Mutating a nanobody against a YhbY family RNA-binding protein

Target, the YhbY family RNA-binding protein from Thermosphaera aggregans: MDEEVRGEDFRERLKERRRGKVDIRIGKKGVTESLLEEVRRRLEKQGVVKVKVLKSARAEPGFNREEFAEEVARAVGGVLREVKGYTFIIVKKDR

Starting nanobody (numbered sequentially, not by an antibody scheme): QVQLVESGGGLVQPGRSLRLSCAASGYISSDNGKAWYRQAPGKQRELVASISSKGSTNYADSVKGRFTISRDNGKNTVYLQMNSLKPEDTAVYYCNVNYFNYWGQGTQVTVSS

Modelled complex:
Amino acid sequence: MDEEVRGEDFRERLKERRRGKVDIRIGKKGVTESLLEEVRRRLEKQGVVKVKVLKSARAEPGFNREEFAEEVARAVGGVLREVKGYTFIIVKKDR
Amino acid sequence: QVQLVESGGGLVQPGRSLRLSCAASGYISSDNGKAWYRQAPGKQRELVASISSKGSTNYADSVKGRFTISRDNGKNTVYLQMNSLKPEDTAVYYCNVNYFNYWGQGTQVTVSS
């Protein structure tokens, strides 16, 4: 695989997410197996995924957005790149 | 997929101890935080103890000083050491991956004379 071309595609996909593109929204069902599989699939395909936590998924007292984001990233084998408000960006882990 | 299997429950007299285990399988990439919850008949499920991915622990006031959560990352297992058991500790105990909608079937703990 051409490492240089992959690196530029990655940077462009990351820019799109930083500008506001959201791939996955977590709603009242919360974090389920199907949600994590979808995050993994997008992460594998595009190297980056942006997740938004909807109000219905974060209504409980004591919700910690940074901790939540880290737990999702760990579960899918990705690296947490950014947490901003109730969105976060996960990138594919290089070996 | 993630599977959680609780064990170690039983019938014990007040003042005795039990140790619960939760074996997790299907993790592919990380050691997520874990928690123990319990549910007595007619009551809501309540948090008993949690341990974060970074090792920080938290306990319900009703079990502080008596229960200890710990983990063995090499075995992908989390434990709940329950000392000085009381009848009000009677419940089904569930293992949970923090923030996630993953639950085991639970293990029954009954504290009775």

All structures and changes in binding below were computed, not measured.

1. S53D was predicted to be detrimental compared with the starting design, the first reference. The binder's S53, in CDR2, had hydrogen-bonded to the target's E71 and rested against its R74. With aspartate there, no reliable pose emerged. A carboxylate probably made a poor replacement for a hydrogen-bond donor next to a glutamate.

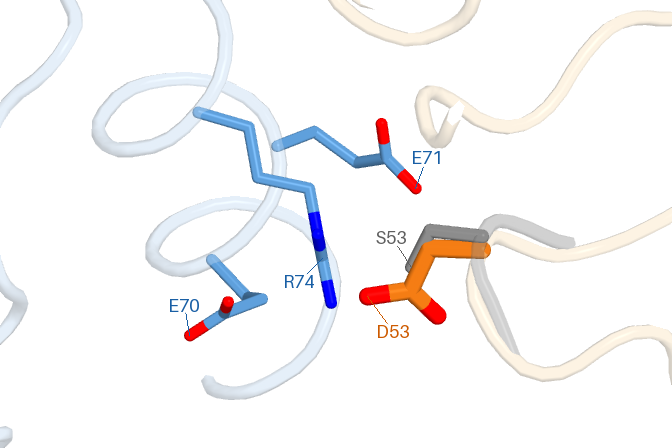
S53D near the target's E70, E71 and R74, with the old side chain gray, the new one orange and target residues blue. Here and below, any dashes link polar atoms that lie close in one sampled model; the discussion ignores those that don't recur across predictions.

2. S29N seemed, in the prediction, to bind about as strongly as the reference. The CDR1 serine had only grazed the target's R74, and asparagine grazed R74 and A75. Such glancing contact apparently counted for little, and S29 stayed.

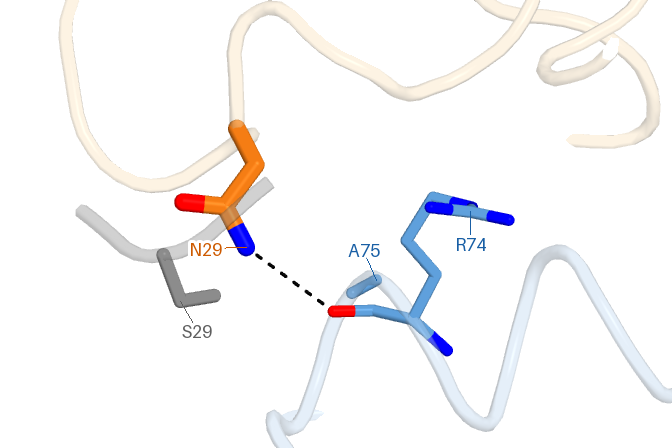
S29N beside the target's R74 and A75.

3. With S30G in place, the binder was predicted to hold the target much as before. Neither residue at this CDR1 position made lasting contact. The binder's I28 settled against the target's A75 while its Y99 stopped packing on E71, with no net benefit, so the mutation was dropped.

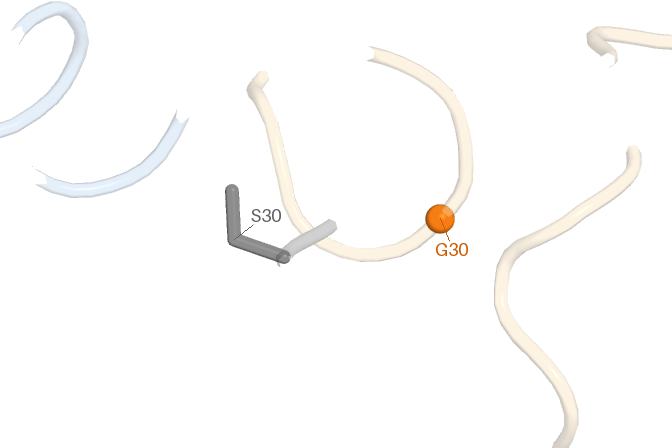
S30G, with no target residue close enough to draw.

4. The computed affinity of S29T came out even with the reference. Threonine kept the hydroxyl and added a methyl, but only brushed the target's R74, as serine had. The reference was unchanged.

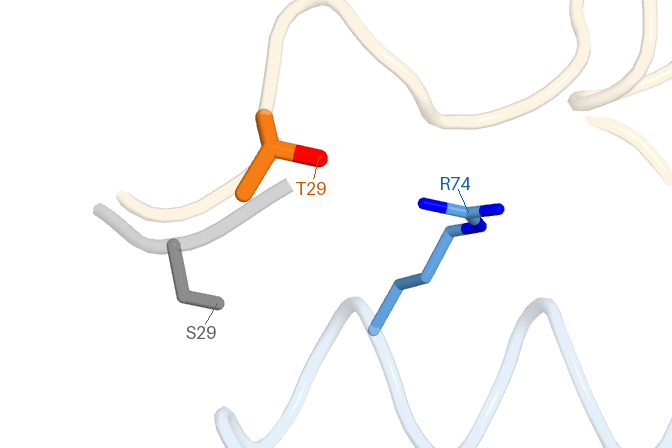
S29T beside the target's R74.

5. The binder with Y99V was expected to bind less tightly than the reference. Y99, in CDR3, had hydrogen-bonded to the target's E67 and lain against E67, F68 and E71. The valine variant could not be placed with confidence, perhaps because a short, branched side chain lacked both the ring's reach and its hydroxyl.

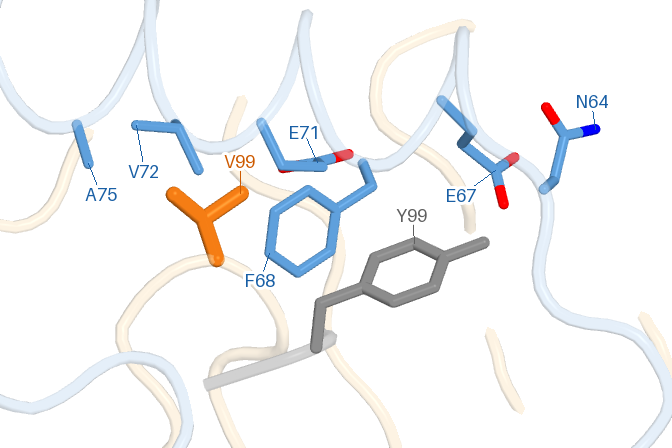
Y99V with the target's N64, E67, F68, E71, V72 and A75.

6. Y99S was also computed to be detrimental, and gave no dependable pose. Serine retained a hydroxyl, but held it much closer to the backbone and offered little surface to the target's F68. Together with valine, this suggested that size mattered here, and Y99 was kept.

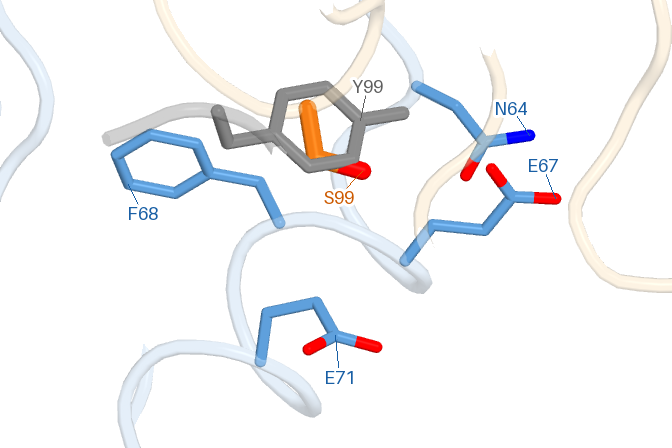
Y99S with the target's N64, E67, F68 and E71.

7. S30T appeared in the model to bind about as well as the reference. Like serine and glycine, threonine formed no persistent contact from this CDR1 position, and it was not carried forward.

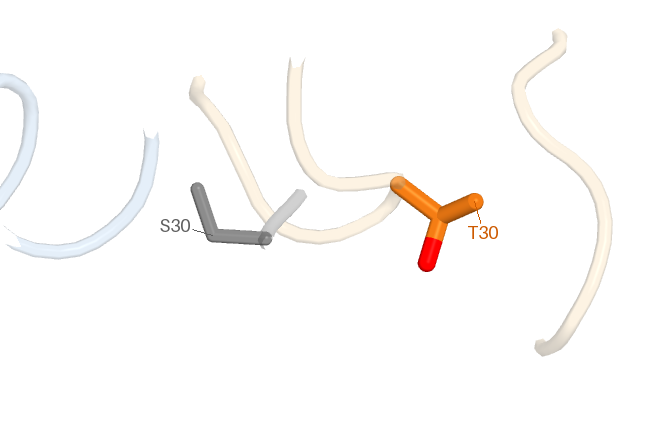
S30T, with no target residue in drawing range.

8. With N101W, the binder was predicted to hold the target more loosely. N101, in CDR3, had made a backbone-to-backbone hydrogen bond with the target's V31. Tryptophan could in principle make the same bond, yet no convincing pose was found. Its bulk may have kept the two backbones apart, and N101 stayed.

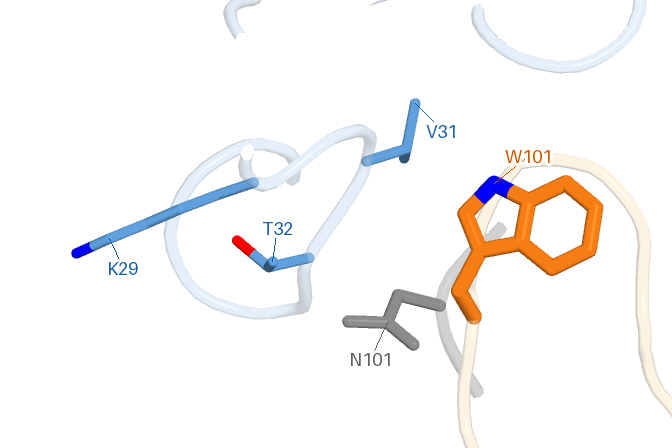
N101W near the target's K29, V31 and T32.

9. The predicted affinity of N98R came out far ahead of the reference. The CDR3 asparagine had made no stable contact, whereas arginine formed salt bridges with the target's E60 and E67 and a hydrogen bond to the G62 backbone. A long, positive side chain suited this acidic patch, which likely explained the gain. The interface also shifted: the binder's framework L47 packed against the target's P61, and S53 switched its hydrogen bonding from E71 to E67. The binder's N32 lost its bond to the E71 backbone, and F100 left V72. This design became the reference.

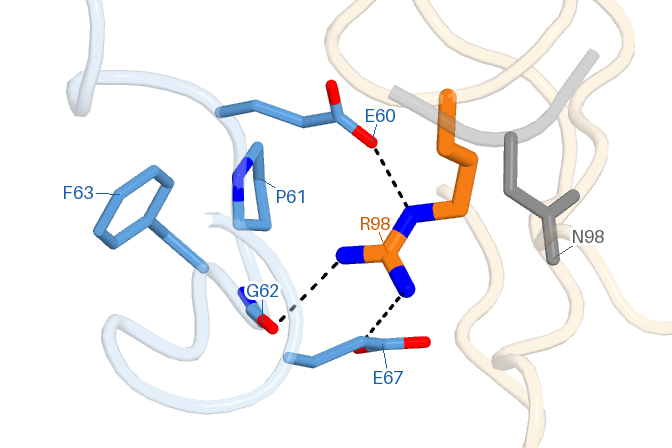
N98R with the target's E60, P61, G62, F63 and E67.

10. The binder with I28D was expected to bind more tightly than the new reference. Neither residue at this CDR1 position touched the target consistently, and the binder's S53 lost its contacts with the target's E67. The contacts therefore did not explain the improvement. I28D was carried forward alongside N98R.

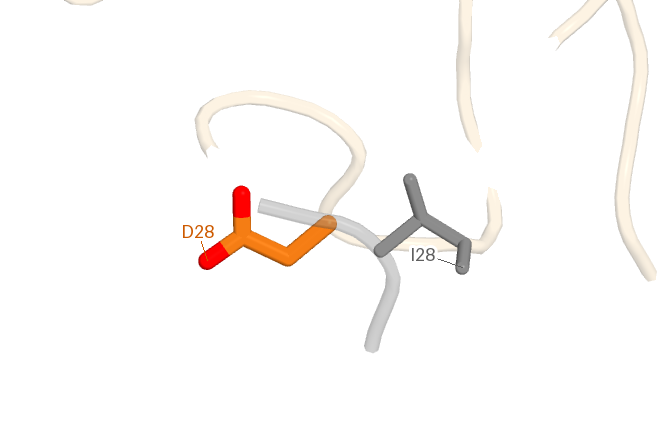
I28D, with no target residue near enough to show.

11. N32Y was predicted to be detrimental. In the reference, N32 of CDR1 only skimmed the target's E71. Tyrosine packed against that glutamate, but the binder's R98 lost its salt bridge to E67. The ring may have bought local contact at the cost of a more useful charge pair, and it was not kept.

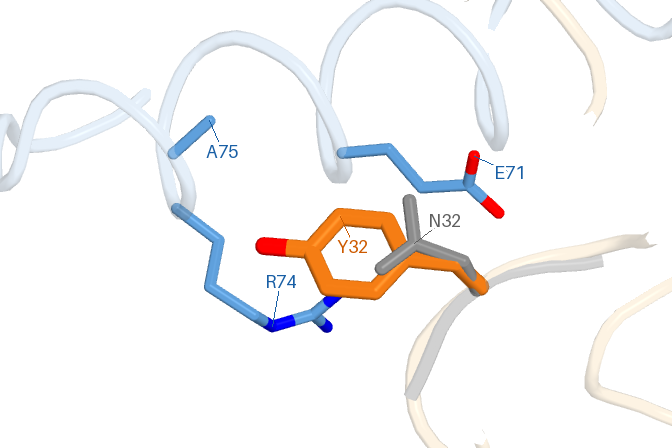
N32Y near the target's E71, R74 and A75.

12. N101D seemed, by the calculation, to bind more strongly than the reference. Like asparagine, aspartate made the backbone hydrogen bond with the target's V31 and packed on T32, so the contacts showed no cause. It preserved the compact shape that tryptophan had lacked, and its charge may have been attracted to the target's nearby K29, although no salt bridge appeared. The reference became I28D/N98R/N101D.

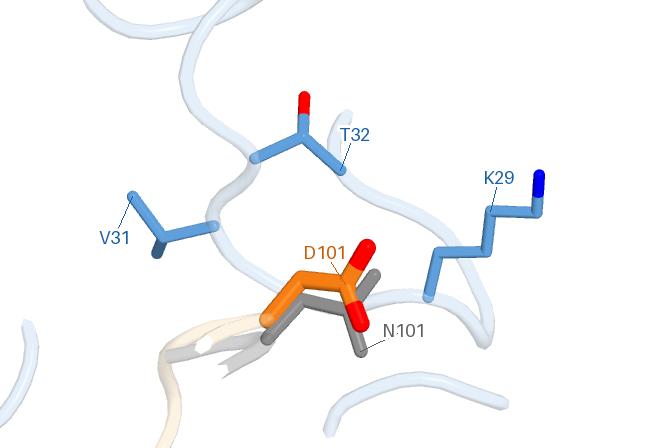
N101D near the target's K29, V31 and T32.

13. With F100N, the binder was predicted to hold the target far more loosely. F100, in CDR3, had packed against the target's V31, L36, E71 and A75, and asparagine scarcely reached them. A small polar amide was presumably a poor cover for this largely hydrophobic patch. The binder's Y99 lost a backbone bond it had by then formed with V31, R98 lost its bond to G62, and L47 slid from P61 to E60. A new bond from the binder's G33 backbone to E71 did not compensate, and F100 stayed.

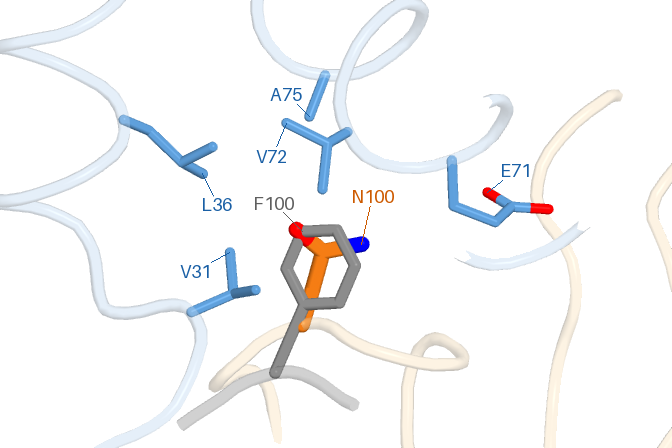
F100N with the target's V31, L36, E71, V72 and A75.

14. The modelled affinity of D28G came out behind the reference. By this stage, the binder's D28 made a backbone hydrogen bond to the target's R74. Glycine had no lasting contact, although the binder's S53 regained hydrogen bonds to E67. Since the lost bond came from the backbone, aspartate may have helped indirectly, by shaping CDR1 or through its charge. It was retained.

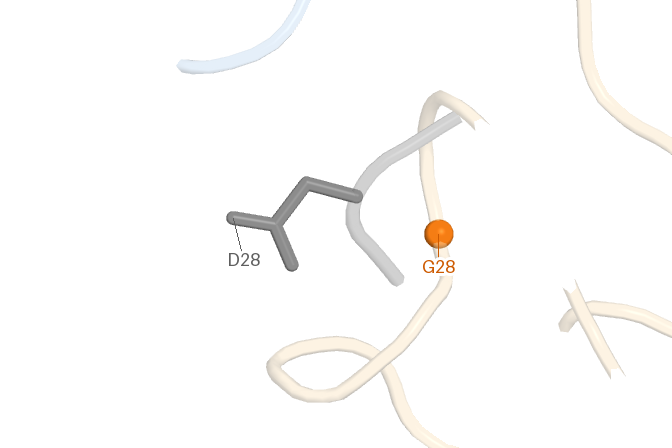
D28G, with no target residue close enough to draw.

15. The binder with Y99Q was expected to bind less tightly than the reference. Y99 now packed on the target's F63 and F68 and hydrogen-bonded to the backbones of V31 and N64. Glutamine kept the packing and the V31 bond, but traded N64 for a hydrogen bond to E60. The binder's F100 came off L36, while its N32 and G33 gained contact with E71 and its K54 with E67. With valine, serine and glutamine all falling short, the aromatic ring looked important, and Y99 stayed.

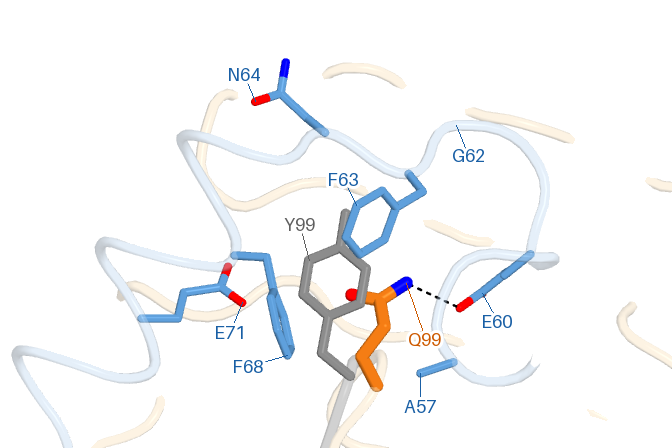
Y99Q with target residues including E60, F63, N64 and F68.

16. G33S was computed to be detrimental. The CDR1 glycine had only brushed the target's E71, whereas serine hydrogen-bonded to E67 and E71. The binder's Y99 also gained a bond to E67, and Y37 packed on E60. However, R98 lost its E60 salt bridge and swapped the G62 backbone for that of P61, while L47 came off P61. Even a small side chain apparently unsettled the contacts around the arginine, so the extra hydrogen bonds brought no benefit and G33 remained.

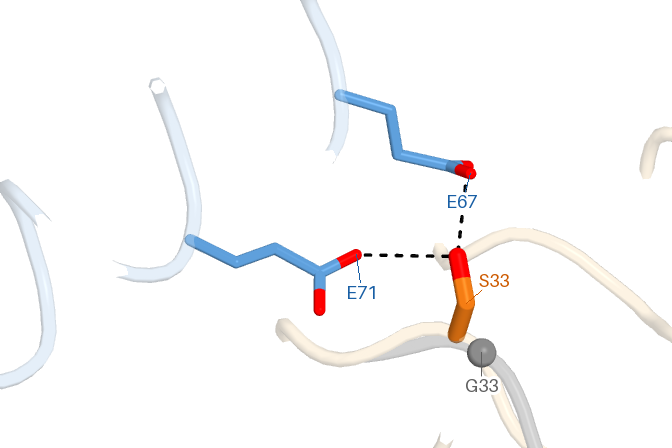
G33S beside the target's E67 and E71.

17. D31W seemed in the model to bind about as strongly as the reference. Both residues at this CDR1 position lay against the target's R74. Aspartate can complement an arginine's charge and tryptophan can stack on it, which may be why neither had an edge. D31 was left alone.

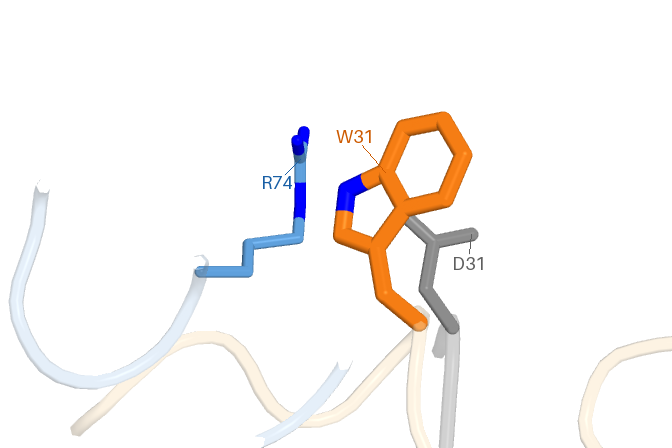
D31W beside the target's R74.

18. With G33D, the binder was predicted to hold the target far more loosely. Where glycine had made only faint contact, aspartate put a negative charge close to the target's E67 and E71. As with serine, the binder's Y37 packed on E60, L47 left P61 and R98 lost its bond to G62. Charge repulsion on top of crowding probably explained the large penalty, and the mutation was rejected.

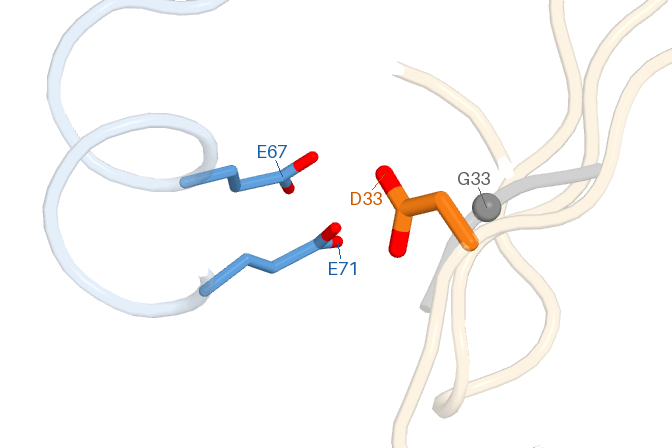
G33D beside the target's E67 and E71.

The best design overall was I28D/N98R/N101D, predicted to bind far better than the start, with a confidently modelled interface.

Final sequence: QVQLVESGGGLVQPGRSLRLSCAASGYDSSDNGKAWYRQAPGKQRELVASISSKGSTNYADSVKGRFTISRDNGKNTVYLQMNSLKPEDTAVYYCNVRYFDYWGQGTQVTVSS

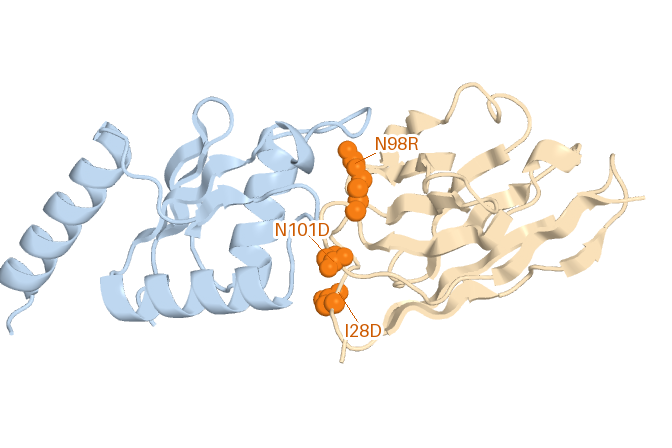
The final complex, with the target pale blue, the binder pale orange and the side chains that differ from the start as orange spheres.

The predictions favored a binder anchored by CDR3. Position 98 did well with a long, positive side chain, R98 ending up paired with the target's E60 and the G62 backbone. Positions 99 and 100 favored aromatics: tyrosine against the target's F63 and F68, and phenylalanine over V31, L36 and A75. Position 101 favored a compact residue, best of all aspartate, with the backbones of both 99 and 101 bonded to the target's V31.

Around this core, the binder's Y102 hydrogen-bonded to the target's E33, and framework Y37 and L47 met E60 and P61, though these positions were never varied. The binder's D28, D31 and N32 gathered at the target's R74. Aspartate was preferred at 28 for unclear reasons, while the substitutions tried at 29, 30 and 31 made little difference.

The predictions argued against acidic residues at binder positions 33 and 53, near the target's glutamates, against large rings at 32 and 101, and against giving up either aromatic at 99 or 100. Position 33 did best as glycine, since added contacts there came at the expense of those made by R98.